# Side-chain edits to a minibinder against a Sutterella transcriptional regulator

The surface that the binder covered on its target, a transcriptional regulator from Sutterella, was formed by helices and adjoining loops and mixed aromatic and aliphatic side chains with polar and charged ones. All structures and effects described here were computed, and none was measured experimentally.

Target sequence: MERATFKAVCEFFGSQKKTASALGVTPGAVNHVARGRKKLPLWWCLSIERLTGGAFSREALRPDVPWSAFDRQSVHEKPSWRPDARR

Starting 68-residue minibinder: NPAEELAKKLGEDQLKDLGSAPVENIKDYLLFVKRLSEAPGISKKTRRKYERIARKAKEIYEKKKAQQ

Backbone model:
Amino acid sequence: MERATFKAVCEFFGSQKKTASALGVTPGAVNHVARGRKKLPLWWCLSIERLTGGAFSREALRPDVPWSAFDRQSVHEKPSWRPDARR
Amino acid sequence: NPAEELAKKLGEDQLKDLGSAPVENIKDYLLFVKRLSEAPGISKKTRRKYERIARKAKEIYEKKKAQQ
């Protein structure tokens, strides 16, 4: 059994500071998660999966979350979910 | 119902930092919450909560996208 961890994500981005910049959060928040003081927030998993090209899936990052509550493929059908987006 | 359970976890910490995130990350969150608002079997209260969060996240997304 092998699981991706948030520490490996930080290595992928190069540092905790670079990870924080990629996610748009503070380095302190990243450090708390990397040390296991705080659970990895769910929206971070979504962004990490996209930013790493699937190297770290949301299921790998948070296997305790019932991701089957929604279908990932339905979320990615079109980037133009445009109910009110003006283009 | 997992979408009902998630509603208790999503509302407090997500929007606070969201405006600092790259536009693509804001879009990820918006689509996630929008999907949850459409989940079968959630209460109307939970559905309204997700819809309110999605509306605010969309405003943040549009402002950030305009900055491109």

Each variant was made from, and compared with, the best design so far, termed the reference.

## P22L

Binder Pro22, in a loop, grazed target Ala22, Leu23 and Gly24. The P22L variant was predicted to lose affinity and was set aside. It could not be placed reliably on the target, so its contacts offered no explanation.

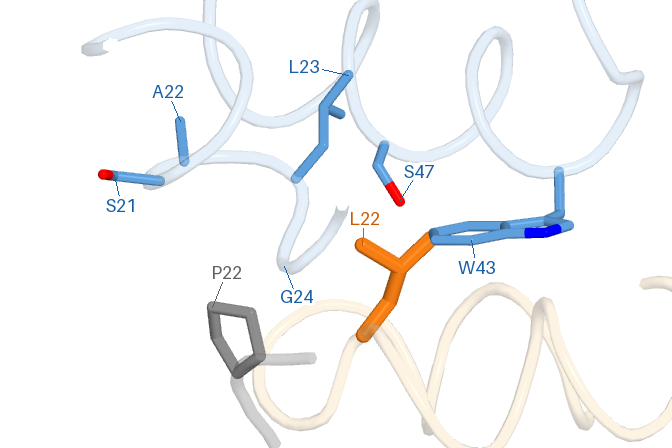
P22L laid onto the earlier pose near target Ala22, Leu23, Gly24 and Trp43, with the old side chain gray, the new one orange and target residues blue. Dashes in these pictures mark polar contacts in a single prediction; a bond that most other predictions lack is treated as absent in the text.

## P22T

The same lightly contacting proline was changed to threonine. Grafting P22T onto the reference left its modelled grip about unchanged, and proline stayed. Thr22 brushed target Leu23 and Gly24, while binder Ser20 and Asn25 gained hydrogen bonds to that stretch of backbone and binder Lys9 met target Pro66, without evident benefit.

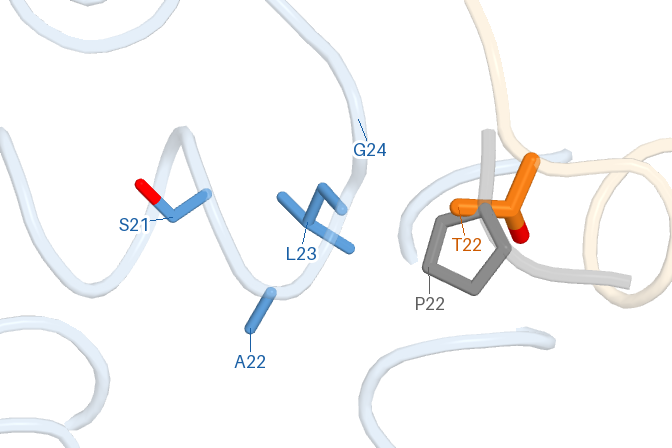
P22T beside target Ser21, Ala22, Leu23 and Gly24.

## K65R

Binder Lys65, in helix 4, had no persistent contact with the target. With K65R, the binder was expected to bind about as well as before, and the edit was not kept. Arginine preserved the charge and likewise found no partner, although binder Ser20 gained a hydrogen bond to the backbone of target Gly24.

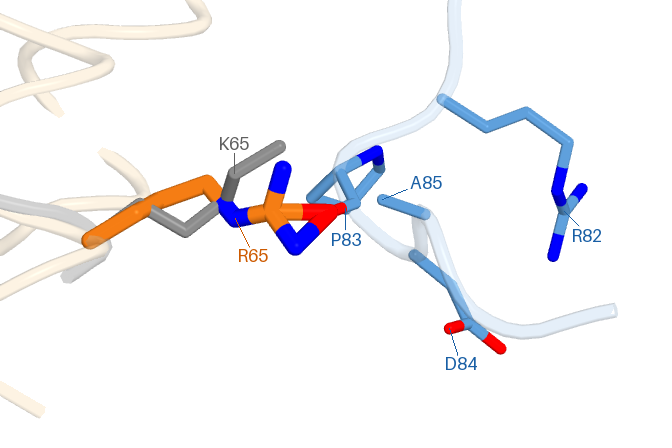
K65R, with the old binder laid onto the new pose, and target Arg82 to Ala85.

## D17H

Binder Asp17, in helix 2, made marginal contact with target Gly24. Carrying D17H, the binder was predicted to bind more readily, and it became the reference. His17 just reached target Trp43. Removing a charge or placing a ring near the indole may have helped, but so faint a contact left the cause uncertain.

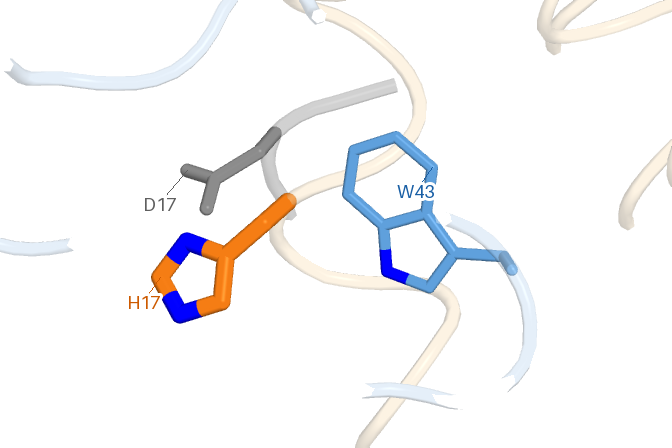
D17H with target Trp43.

## P2S

Binder Pro2, at the start of helix 1, rested against target Pro66 and Ala69. P2S gave much tighter computed binding and was carried forward. Ser2 retained only Ala69, but binder Glu5 now lay against target Pro66, and binder Asp13 met target Pro41 and hydrogen-bonded to the Leu42 backbone. Binder Phe32 and Leu36 lost contact with target Phe70 and Ala69, respectively. Removing the rigid ring may have let the helix settle more favorably.

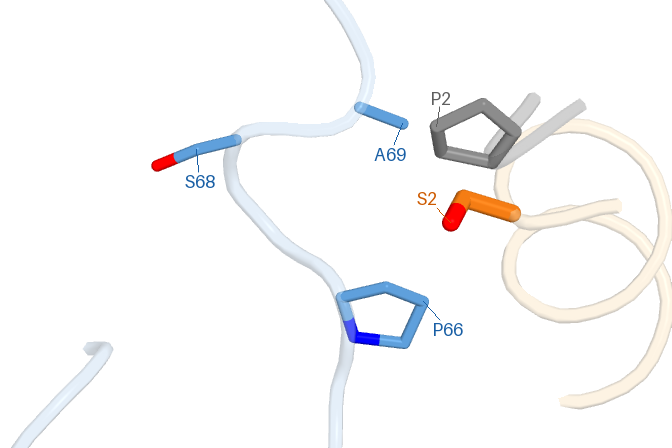
P2S with target Pro66, Ser68 and Ala69.

## K9Y

Binder Lys9, in helix 1, formed a salt bridge with target Asp64 and lay on Val65 and Pro66, close to the like-charged Arg62. Versus the reference, K9Y was predicted to bind better, and it was adopted. Tyr9 kept the packing and hydrogen-bonded to the Asp64 backbone. A neutral ring plausibly suited this loop by covering its nonpolar residues without repelling Arg62. Elsewhere, binder Phe32 and Arg35 reached target Asp71 and binder Pro40 reached target Phe70, while binder Asp13 lost its contacts with target Pro41 and Leu42.

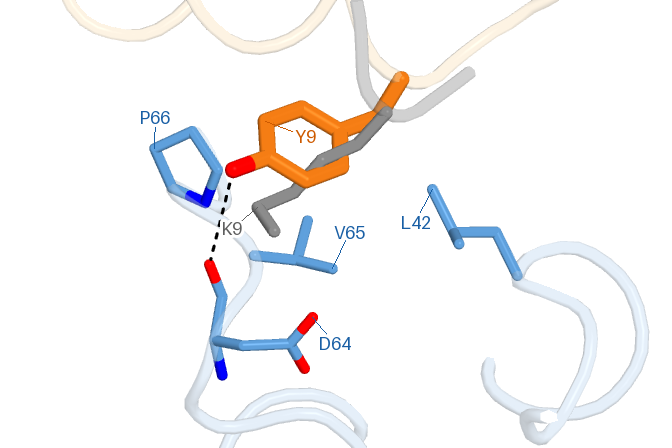
K9Y with target Leu42, Asp64, Val65 and Pro66.

## A21L

Binder Ala21, in a loop, sat against target Trp43. The A21L variant suffered a large loss of predicted affinity and was discarded. No dependable pose emerged, but a space that fitted a methyl group may have been too small for leucine.

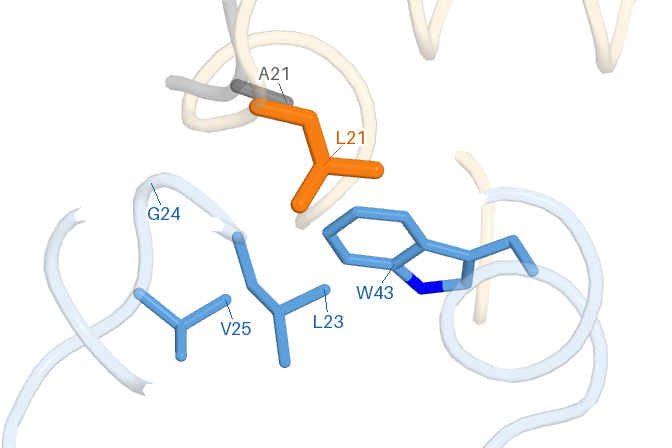
A21L laid onto the earlier pose near target Leu23, Gly24, Val25 and Trp43.

## L30Y

Binder Leu30, in helix 3, made no lasting target contact. Introducing L30Y left the modelled grip essentially unchanged, and the reference stood. Tyr30 also stayed out of the interface. Two hydrogen bonds disappeared at no apparent cost, one from binder Tyr9 to target Asp64 and one between the binder's Gln14 backbone and target Trp43.

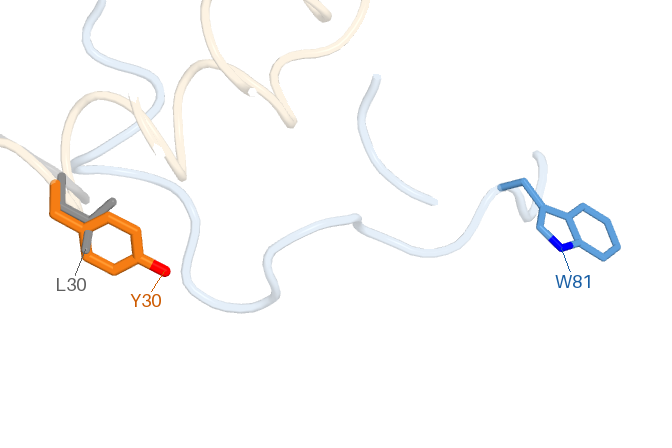
L30Y with target Trp81.

## L31F

Binder Leu31, also in helix 3, only skimmed target Arg82. With L31F, predicted binding ended up far worse, and leucine was retained. Phe31 held no stable target contact. Binder Tyr9 shifted from target Asp64 and Pro66 toward Leu42, and binder Gln14 lost its bond to target Trp43, although binder Ser20 gained one to target Gly24. The bulkier ring may thus have disturbed the binder's seating indirectly.

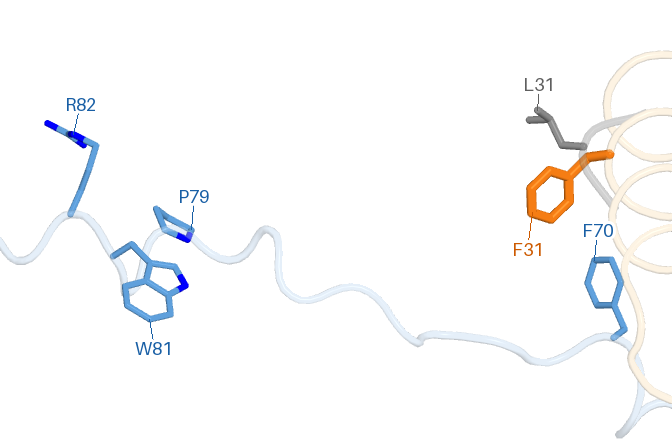
L31F with target Phe70, Pro79, Trp81 and Arg82.

## K27L

Binder Lys27, in helix 3, lay near another positive charge, target Arg82. Bearing K27L, the binder was expected to bind much as before, and the edit was dropped. Leu27 removed the repulsion and leaned on target Trp81, but binder Tyr9 lost its hydrogen bond to target Asp64. Any local gain was apparently small or offset.

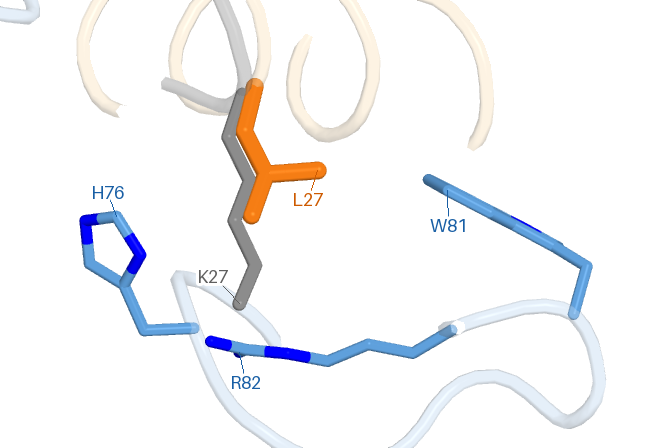
K27L with target His76, Trp81 and Arg82.

## P22S

In the current reference, the binder's loop residue Pro22 lightly touched target Ser21 through Gly24. P22S made computed binding far looser and was rejected. Ser22 still grazed target Leu23 and Gly24. Binder Gln14 gained a hydrogen bond to target Leu42, and binder Asn25 gained bonds to target Leu23 and Ser47, but binder Tyr29 came off target Leu46. That lost packing may have mattered. Loss of proline's rigidity alone was an insufficient explanation, since threonine had been tolerated, albeit in an earlier reference.

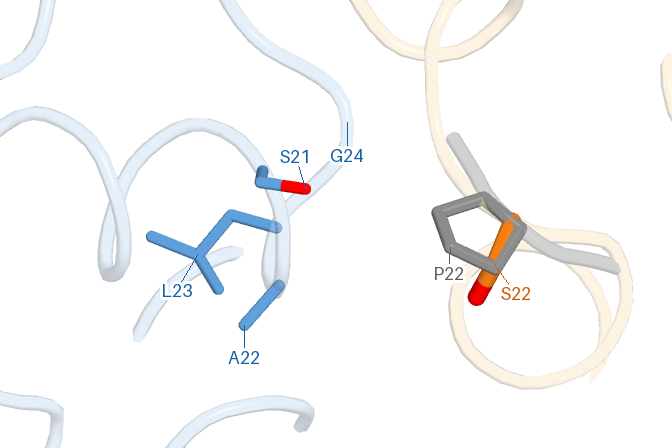
P22S beside target Ser21, Ala22, Leu23 and Gly24.

## N25L

Binder Asn25, in helix 3, hydrogen-bonded to the target's Ala22 backbone and to Arg50 while resting on Ser47. Versus the reference, N25L was predicted to bind far worse and was not retained. The variant had no trustworthy pose. Leucine resembles asparagine in size but has no side-chain donor or acceptor, so it probably left these polar partners unsatisfied.

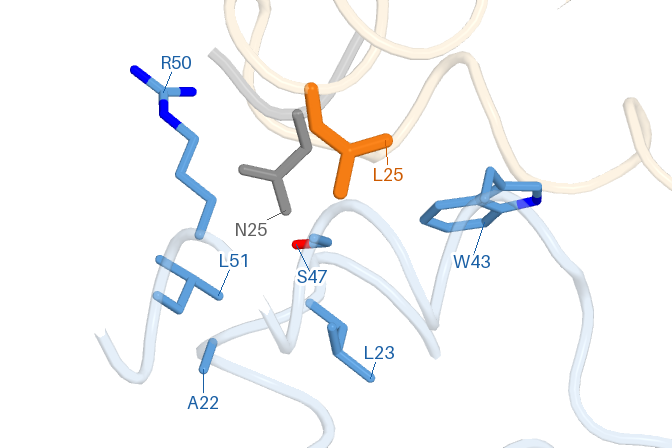
N25L with target Ala22, Trp43, Ser47 and Arg50.

## E24D

Binder Glu24, in helix 3, made only glancing contact with target Arg50. The E24D variant roughly kept its predicted affinity and did not displace the reference. The shorter Asp24 preserved both the charge and that faint contact, which may explain the tolerance, although binder Tyr9 lost its bond to target Asp64.

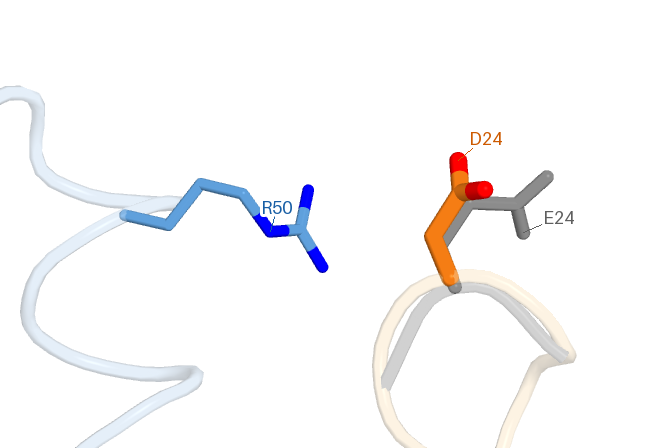
E24D with target Arg50.

## K58M

Binder Lys58, in helix 4, had no regular partner on the target. Grafting K58M onto the reference left its computed grip about the same, and lysine stayed. Met58 was equally unengaged, consistent with a position outside the interface. The bond from binder Tyr9 to target Asp64 again lapsed.

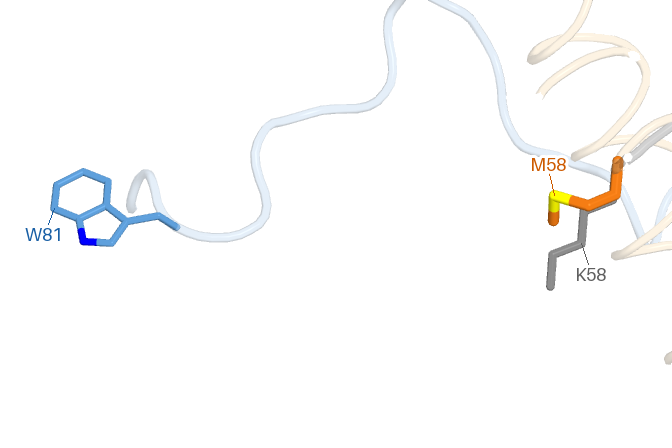
K58M with target Trp81.

## Y29K

Binder Tyr29, in helix 3, lay against target Trp43 and Leu46. With Y29K, the binder was predicted to bind far worse, and the edit was discarded. Its position on the target was left uncertain. The likely cost was exchanging a broad aromatic face for a flexible, charged chain over a hydrophobic patch.

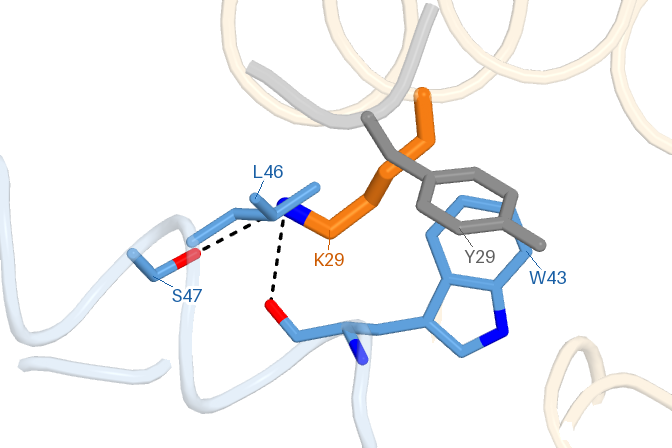
Y29K with target Trp43, Leu46 and Ser47.

## A39F

Binder Ala39, in a loop, touched target Phe70. Carrying A39F, the binder was expected to bind much less readily, and alanine was kept. Phe39 contacted target Ala69 and Phe70, and binder Ser2 reached target Pro66, but binder Pro40 lost its hold on Phe70. The large ring may have displaced its neighbor and spoiled a close fit.

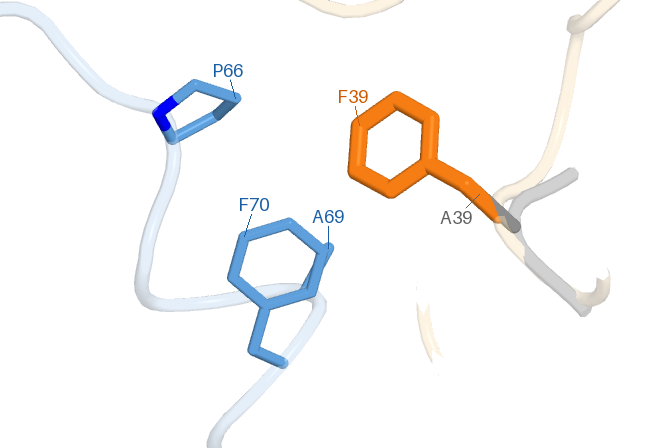
A39F, with the old binder laid onto the new pose, and target Pro66, Ala69 and Phe70.

## E24N

Binder Glu24, at the fringe of target Arg50, was changed to a neutral amide. E24N was modelled to bind about as tightly as the reference and was not adopted. Asn24 still brushed Arg50, while binder Gln14 lost its backbone bond to target Trp43. Together with E24D, this suggested that neither length nor negative charge was critical here.

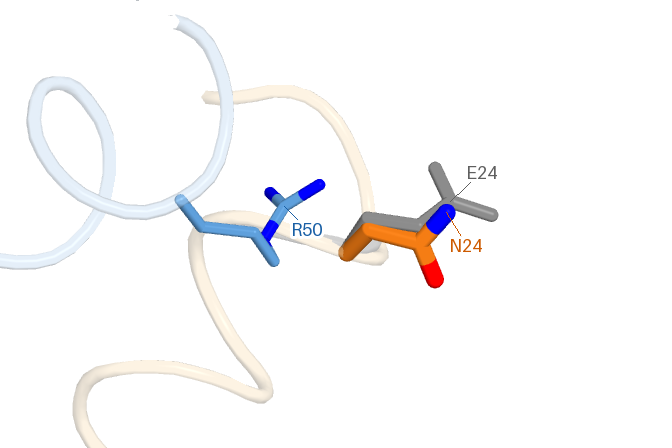
E24N, with the old binder laid onto the new pose, and target Arg50.

## P2S, K9Y and D17H together

The best design carried P2S, K9Y and D17H. It was predicted to bind far better than the starting design, with a confidently modelled interface.

Final sequence: NSAEELAKYLGEDQLKHLGSAPVENIKDYLLFVKRLSEAPGISKKTRRKYERIARKAKEIYEKKKAQQ

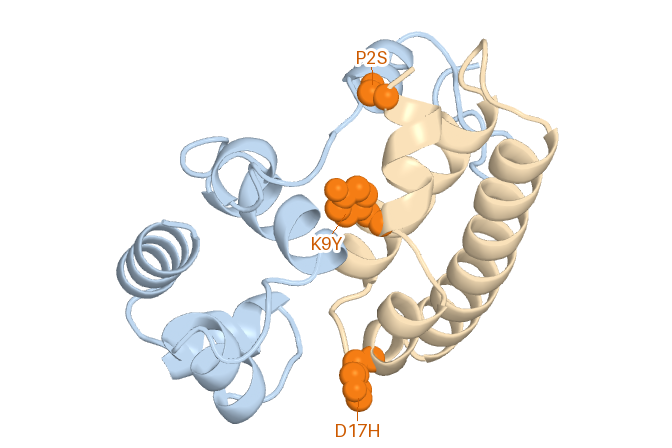
The final complex, with the target pale blue, the binder pale orange and the side chains that differ from the start as orange spheres.

The predictions favored a binder whose helix 3 matched both the hydrophobic and the polar parts of the site. Aromatic Tyr29 covered target Trp43 and Leu46, and the amide of Asn25 bonded to the target's Ala22 backbone and Arg50. Binder Phe32, against target Leu46 and Trp67, and binder Asp28, bonded to target Ser47 and Arg50, completed this face, although neither was varied. Around it, the predictions preferred serine to proline at binder position 2, tyrosine to lysine at 9 and histidine to aspartate at 17. The Tyr9 hydrogen bond appeared dispensable, which pointed to packing or charge removal as its contribution.

The predictions also favored small side chains at binder positions 21 and 39, facing target Trp43 and Phe70, and proline or possibly threonine at 22. The edits tried at binder positions 24, 27, 30, 58 and 65 made little difference. Those to avoid, on the computed evidence, were added bulk at 21, 31 or 39, leucine or serine at 22, a nonpolar residue at 25 and a positive charge in place of the ring at 29.